Biochemist: A lone tyrosine sits among the largely polar residues of this site on a RimJ/RimL family protein N-acetyltransferase from Streptomycetaceae.

The target is: MNDVDNVALRPVAEDDLPVLNGMLGSAEVRAPFQWFGWSDPGRMARGFAENGLLGPENSMLMVVSGAETLGFVSWRKIDVAGTYFWNMGIMLLPAARGRGVGTRAQQLLVRYLFAHTPVVRIEADTDKDNIAEQRALEKAGFTQEGLMRSVVFRDGQWRDAYLYGIVRDDLK

The starting 74-residue minibinder is: GLTEEDAEKLKRIAEEAGKKYPNYNVVVLPMKDDDGRPAIKAVLKVKDEEGEIVRTINFLLYEDGELKVEERDF

Folding the sequences together gives this model.
């Protein structure tokens, strides 16, 4: 059975916190594109206690296939001119990569956000060299909108990222 | 510079290219390429019968009339 057919999103549960903390604190998991150094190891637990990691400004959901944890997706509010849209992110465990999970998880999240929030636009960005995420976003229906130059400092260098967007009308 | 008329022309070019595929849509937007050159981009998104994207074709029209075409299979 193809893992992609069984990929699902669900809220973070308390028992997920060790996996989330392990992912966020691991250079190996986050490399090469998402390791920016150590961060507060208690942040996920405090956020979970506050609102289950589902808030008005920042939210996340687990990516799973049955009992297997594959990673998480997230979204954050971007305020513009009296309205807002979402910026979404994804982090998969190494074993989940290269199997189409990223495409499916991002399709599911886009569907969820357009169904349950009034936004007309969702965006994502990824490192210029992160070809796998670029392809996953494109296959999920995002359009590459431009290069953001020197937007991220990582491993001693300023890095470029591509901006991707999807709007409601793109889905017909 | 690049105009709304240029965007409509590029959209028609992309849609004409799309007619050979049974399921597609076109997204058009202004943008700057990797070198900062202003362009209009049309993305022809080719879909299978389930609605999954299987190919994209990017048409980039620059101010000087140069047209670049890039394809990607999935």
């Amino acid at each position: 059975m193809n893992d992609v057919d069984n990929v699902a999103l669900r809220p973070v549960a308390e028992d997920d916190l060790p996996v989330l903390n392990g992912m966020l604190g691991s250079a190996e998991v986050r490399a090469p594109f998402q390791w920016f150094g150590w961060s507060d190891p208690g942040r996920m637990a405090r956020g979970f206690a506050e609102n289950g990691l589902l808030g008005p400004e920042n939210s996340m959901l687990m990516v799973v296939s049955g009992a297997e944890t594959l990673g998480f997706v997230s979204w954050r509010k971007i305020d513009v001119a009296g309205t807002y849209f979402w910026n979404m992110g994804i982090m998969l465990l190494p074993a989940a990569r290269g199997r189409g999970v990223g495409t499916r998880a991002q399709q599911l999240l886009v569907r969820y956000l357009f169904a349950h929030t009034p936004v007309v636009r969702i965006e994502a960005d990824t490192d210029k060299d992160n070809i796998a995420e670029q392809r996953a976003l494109e296959k999920a229906g995002f359009t590459q909108e431009g290069l953001m130059r020197s937007v991220v400092f990582r491993d001693g260098q300023w890095r470029d990222a591509y901006l991707y967007g999807i709007v409601r009308d793109d889905l017909k | 510079g690049l105009t709304e008329e240029d965007a409509e022309k590029l959209k028609r070019i992309a849609e004409e290219a799309g007619k050979k595929y049974p399921n597609y849509n076109v997204v058009v937007l202004p943008m700057k390429d990797d070198d900062g050159r202003p362009a209009i981009k049309a993305v022809l998104k080719v879909k299978d019968e389930e609605g999954e994207i299987v190919r994209t074709i990017n048409f980039l029209l620059y101010e000087d009339g140069e047209l670049k075409v890039e394809e990607r299979d999935f």

Structural biologist: All the structures and binding changes here are computed, not measured in a lab. Each step makes substitutions in the parent, the best binder so far.

Biochemist: True or false: Lys45 to Ser, Ile53 to Gln and Phe74 to Asp strengthen binding.

Structural biologist: False; predicted binding is far weaker, so the parent stays. Binder Lys45, on strand two, hydrogen-bonds to target Thr143 and the Gly141 backbone, while binder Ile53 and Phe74 rest against target Lys139. Serine probably cannot reach as far, but the variant has no reliable placement to inspect.

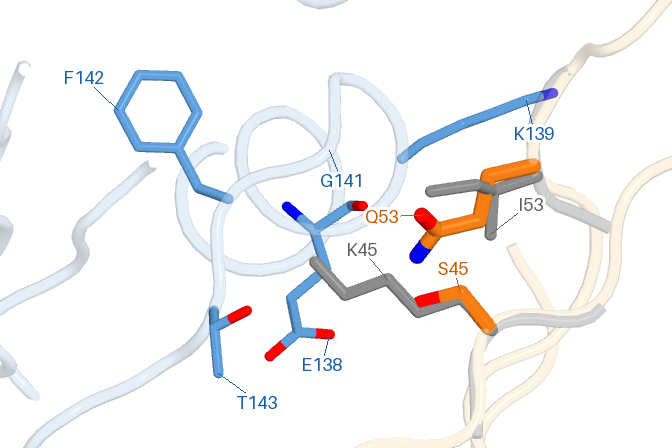
Lys45 to Ser and Ile53 to Gln are overlaid on the parent's pose near target Lys139, Gly141 and Thr143, with old side chains gray, new ones orange and target residues blue. These views use one predicted model apiece and draw its polar contacts as dashes; the text counts only contacts that most of the models share.

Biochemist: Rate Gly18 to Ala, Leu29 to Ile, Leu60 to Phe and Asp64 to Asn: helpful, harmful or neutral?

Structural biologist: Very harmful, as modelled. Binder position 29, on strand one, meets target Glu145 either way, and the others make no lasting contact, so the contacts don't explain it.

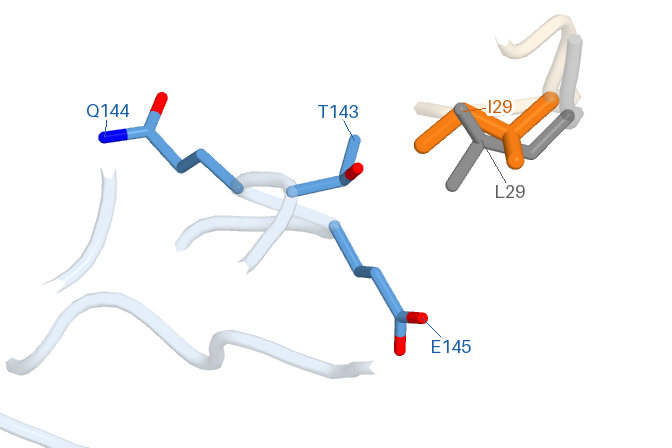
Leu29 to Ile is shown with target Thr143, Gln144 and Glu145.

Biochemist: Do Pro30 to Arg, Glu52 to Leu, Ile53 to Val and Thr56 to Leu improve complementarity?

Structural biologist: Yes, predicted binding improves, making this the parent. In the binder's loop, Val53 still lies against target Lys139 and adds a hydrogen bond between their backbones, though Leu52 gives up the bond to target Gln107. On strand three, Leu56 newly reaches target Glu138; binder Arg30 has no steady partner. The gains may outweigh the loss, but no substitution is isolated.

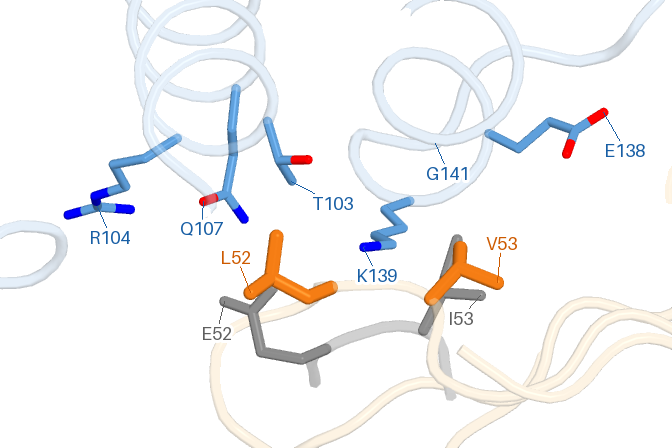
Ile53 to Val and Glu52 to Leu appear beside target Gln107 and Lys139.

Biochemist: Would you keep or drop Asp35 to Glu, Lys45 to Arg and Val53 to Ile?

Structural biologist: Drop them; computed binding suffers badly. Binder Arg45 leans on target Gly141 without lysine's hydrogen bonds, and binder Ile53 loses the backbone bond to target Lys139. Either loss could matter. Loop position 35 stays uninvolved.

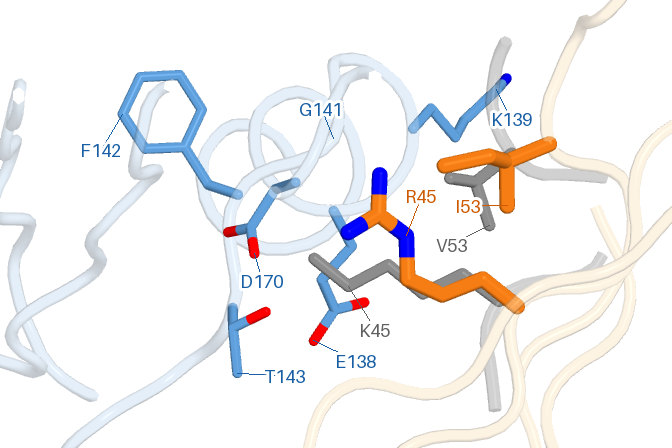
Lys45 to Arg and Val53 to Ile are shown with target Lys139, Gly141 and Thr143.

Biochemist: Determine whether binding rises after Leu29 to Thr and Leu52 to Asp.

Structural biologist: No, it is predicted to fall sharply, with no dependable pose. The parent's Leu29 covers target Thr143 and Glu145, while its Leu52 only grazes the target. Smaller polar replacements may sacrifice useful packing.

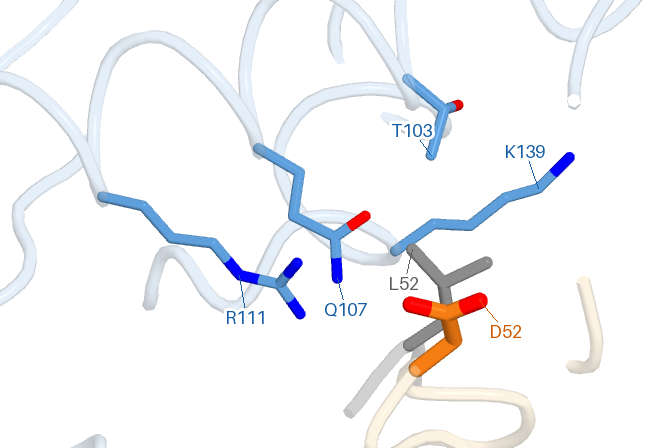
Leu52 to Asp is laid onto the parent's pose near target Thr103, Gln107 and Lys139.

Biochemist: True or false: Asn25 to Leu, Val53 to Tyr, Leu56 to Phe and Arg72 to Ala strengthen binding.

Structural biologist: False; modelled binding is much weaker and the placement uncertain. Leucine cannot reproduce binder Asn25's hydrogen bond to the target's Asp170 backbone, nor alanine binder Arg72's salt bridge to target Glu138. The two rings might also crowd target Glu138 and Lys139.

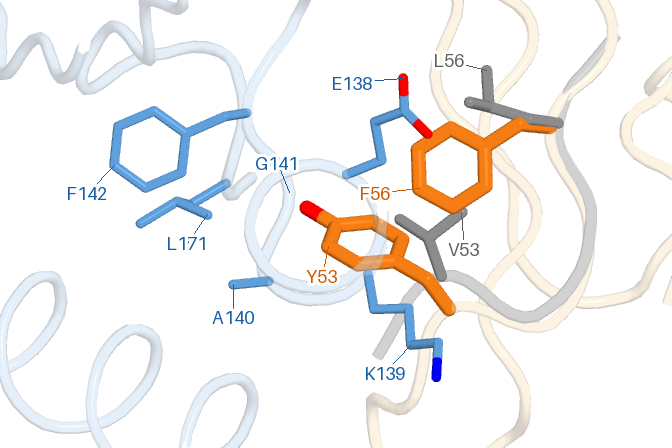
Val53 to Tyr and Leu56 to Phe are overlaid on the parent's pose beside target Glu138 and Lys139.

Biochemist: How do you rate Leu29 to Val, Asp34 to Leu and Lys45 to Phe?

Structural biologist: They hurt predicted binding greatly, and no convincing complex emerges. Asp34, in a binder loop, hydrogen-bonds to that lone target tyrosine, Tyr162. Nonpolar side chains can replace neither this bond nor those of binder Lys45, which may be the cause.

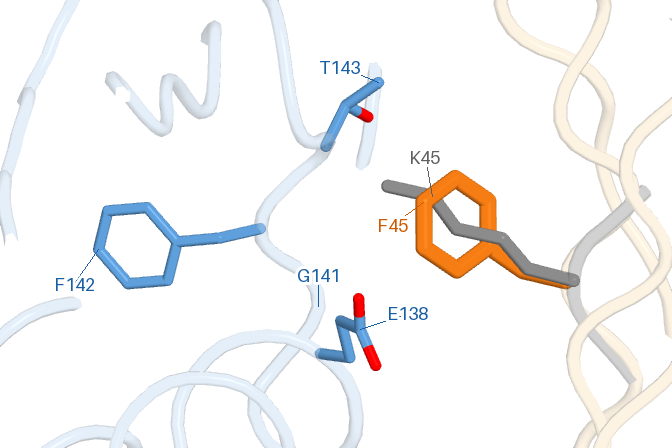
Lys45 to Phe is placed on the parent's pose near target Gly141, Phe142 and Thr143.

Biochemist: Do Leu29 to Ile, Lys41 to Trp, Leu52 to Lys and Phe74 to Arg improve the fit?

Structural biologist: No, expected binding worsens severely, without a trustworthy pose. The parent's Lys41 hydrogen-bonds to the target's Gln144 backbone, and its terminal Phe74 lies across target Arg135, Glu138 and Lys139. Added positive charges near that arginine and lysine could be repelled.

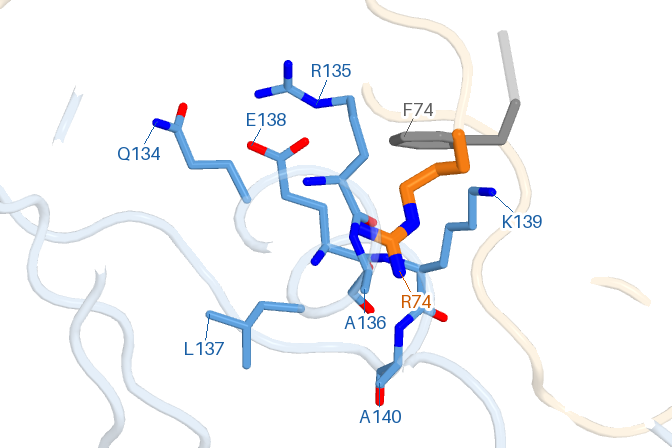
Phe74 to Arg is overlaid on the parent's pose beside target Arg135, Glu138 and Lys139.

Biochemist: Keep or drop Lys45 to Arg with Ile57 to Glu?

Structural biologist: Drop the pair; predicted binding suffers. This time binder Arg45 retains the bonds to target Gly141 and Thr143, and position 57 on strand three has no steady contact before or after. The contacts leave the decline unexplained.

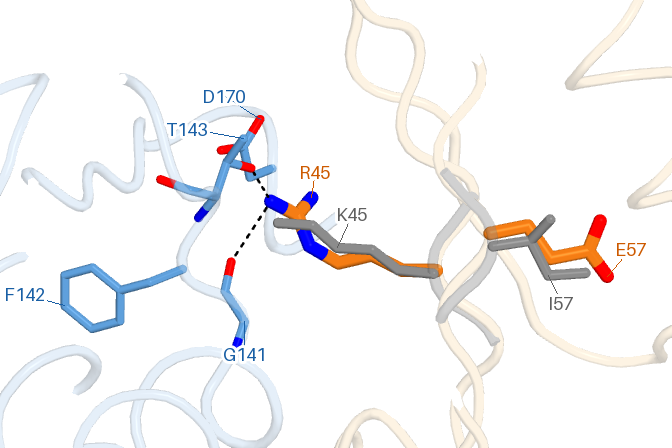
Lys45 to Arg and Ile57 to Glu appear with target Gly141, Thr143 and Asp170.

Biochemist: Does binding rise after Gly1 to Met, Val43 to Ala and Glu70 to Lys?

Structural biologist: Yes, it rises in the prediction, and this becomes the parent. Binder position 43, on strand two, brushes target Thr143 either way; the other two make no stable contact. Elsewhere, binder Val27 now meets target Asp170, and binder Lys45 adds a bond to the target's Phe142 backbone. Perhaps the smaller alanine lets the sheet settle, though its effect isn't isolated.

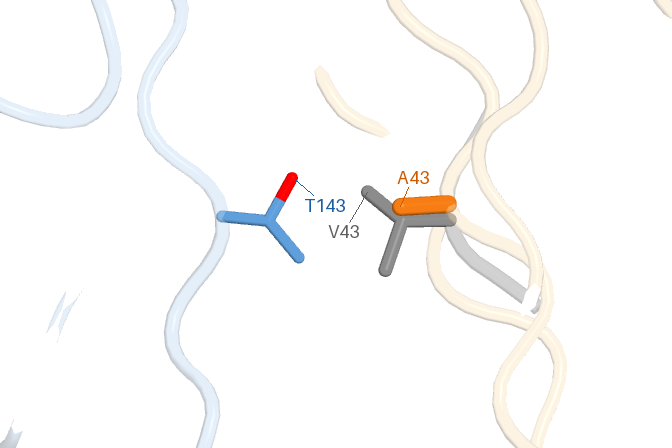
Val43 to Ala is shown beside target Thr143.

Biochemist: True or false: Arg72 to Lys and Phe74 to Gly strengthen binding.

Structural biologist: False; computed binding gets far weaker, and the binder cannot be placed confidently. Both original residues lie against the target helix carrying Arg135 and Glu138. Lysine preserves charge but not arginine's flat, forked tip, and glycine removes the ring, so this end probably loses its hold.

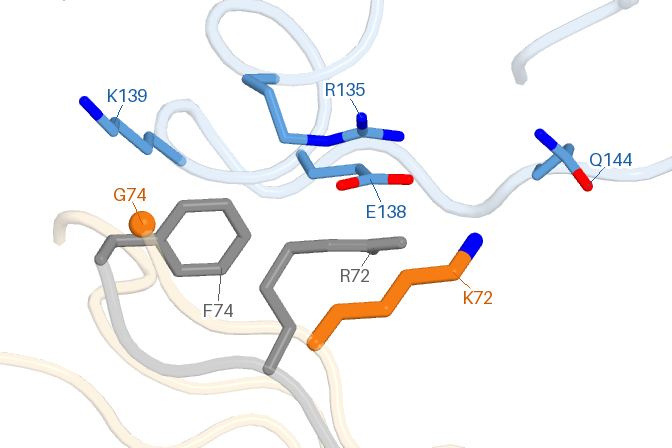
Arg72 to Lys and Phe74 to Gly are laid onto the parent's pose near target Arg135, Glu138 and Lys139.

Biochemist: Do Lys41 to Arg, Lys45 to Thr and Glu50 to Ile help, hurt or do neither?

Structural biologist: They hurt predicted binding badly, leaving the pose unresolved. Threonine is probably too short for binder Lys45's hydrogen bonds. The parent's Glu50 bonds to target Gln107 and Arg111 through its backbone, and sits near the like-charged target Asp5. Any relief from removing that charge is evidently insufficient.

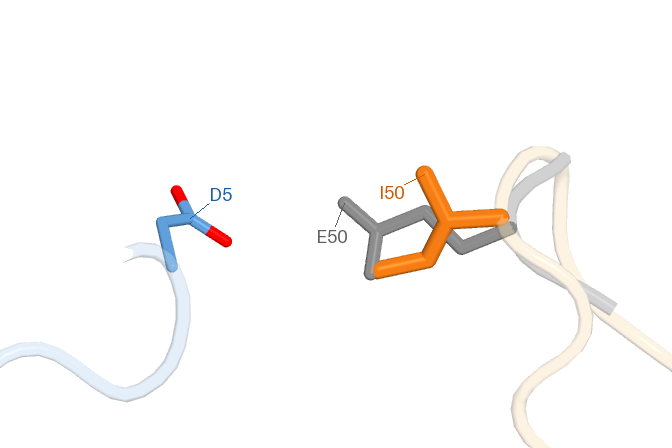
Glu50 to Ile is overlaid on the parent's pose near target Asp5.

Biochemist: Do Lys41 to Leu and Arg72 to Trp improve complementarity?

Structural biologist: No, modelled binding is far worse. Binder Leu41 only skims target Thr143 and Gln144, lacking the amine that bonded to the backbone. On strand four, Trp72 loses the salt bridge and all steady contact, and binder Leu29 leaves target Glu145. Both substituted positions seem to need polar tips.

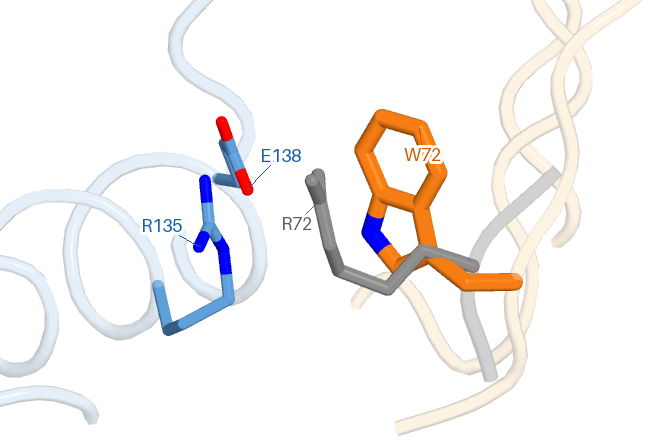
Arg72 to Trp appears with target Arg135 and Glu138.

Biochemist: Would you keep Ala43 to Val, Leu52 to Glu, Val53 to Ile and Leu56 to Val?

Structural biologist: Drop them; expected binding suffers. Binder Glu52 regains its bond to target Gln107, and binder Val43 presses on target Thr143. However, the bonds to the target's Lys139 and Phe142 backbones disappear, binder Val56 misses target Glu138, and binder Val27 loses its packing. The losses apparently dominate.

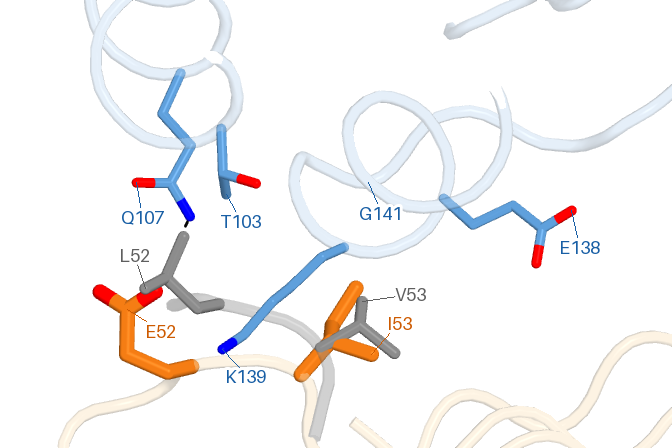
Val53 to Ile and Leu52 to Glu are shown with target Gln107 and Lys139.

Biochemist: Determine whether binding rises after Ala39 to Leu and Leu52 to Thr.

Structural biologist: Yes, predicted binding rises, giving a new parent. Where leucine simply rested on target Gln107, binder Thr52 hydrogen-bonds to it and touches target Lys139, plausibly suiting a side chain with both hydroxyl and methyl groups. Binder Leu39 makes no steady contact but could contribute indirectly. Binder Leu29 gains packing with target Thr143, and binder Asp34 with target Leu147. Binder Glu50 loses both its proximity to target Asp5 and its bond to target Gln107.

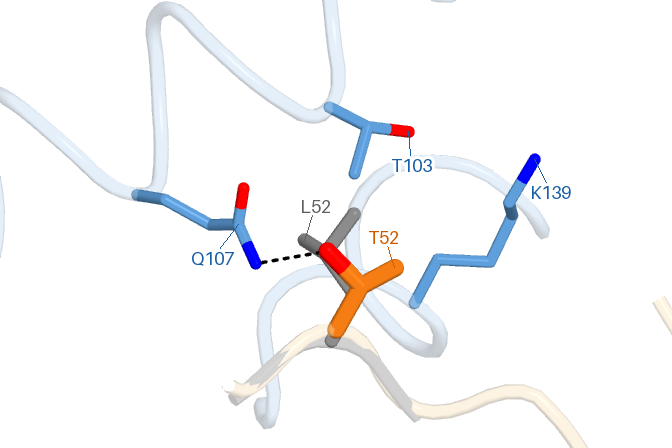
Leu52 to Thr appears beside target Thr103, Gln107 and Lys139.

Biochemist: True or false: Asp34 to Glu, Val53 to Phe, Arg72 to His and Phe74 to Ile strengthen binding.

Structural biologist: False; computed binding is much weaker, and the pose shifts. Binder Glu34 and Ile74 keep similar partners, but Phe53 lacks the backbone bond to target Lys139, and His72 offers target Glu138 a hydrogen bond instead of a salt bridge. Binder Glu50 and Thr52 also lose their hydrogen bonds, perhaps because the neighbouring ring displaces their loop.

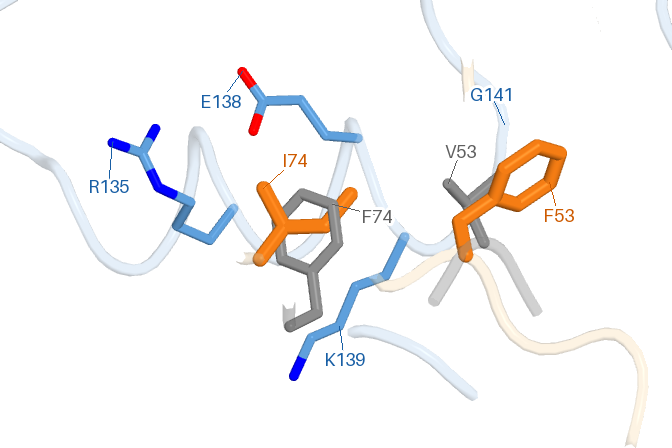
Phe74 to Ile and Val53 to Phe are shown with target Arg135, Glu138, Lys139 and Gly141.

Biochemist: Which design comes out best?

Structural biologist: The parent that gains Leu39 and Thr52, carrying Met1, Arg30, Ala43, Val53, Leu56 and Lys70 from earlier steps. It is predicted to bind far better than the start, with a confidently modelled interface.

Its sequence is: MLTEEDAEKLKRIAEEAGKKYPNYNVVVLRMKDDDGRPLIKAALKVKDEEGTVVRLINFLLYEDGELKVKERDF

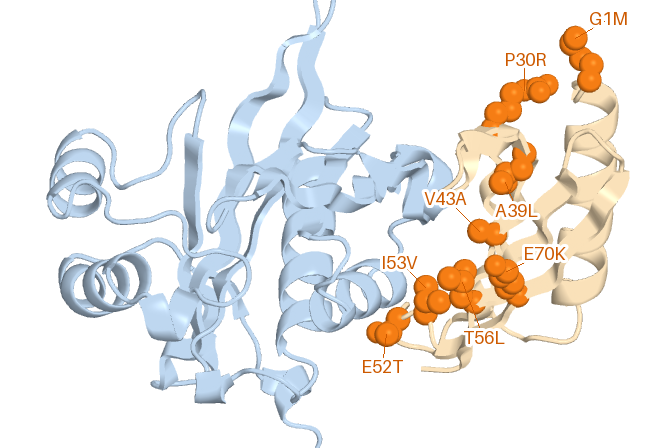
The final complex shows the target in pale blue and the binder in pale orange, with side chains that differ from the start as orange spheres.

Biochemist: What does this target want from a binder?

Structural biologist: The predictions favor binder lysines at 41 and 45, bonding to the target's backbone between Gly141 and Gln144. Around them, binder Val27, Leu29 and Met31 supply nonpolar packing over target Thr143 and Glu145, while binder Asn25 and Asp34 hydrogen-bond to target Asp170 and Tyr162, respectively.

Along the target's helices, they favor a compact binder loop, with Thr52 bonding to target Gln107 and Val53 pairing backbones with target Lys139. Target Glu138 takes a salt bridge from binder Arg72 and hydrophobic cover from binder Leu56 and Phe74.

They disfavor variants that replace either lysine, Arg72 or Phe74, even conservatively, or that enlarge Val53. Since the substitutions always come in groups, each single-position preference remains an inference.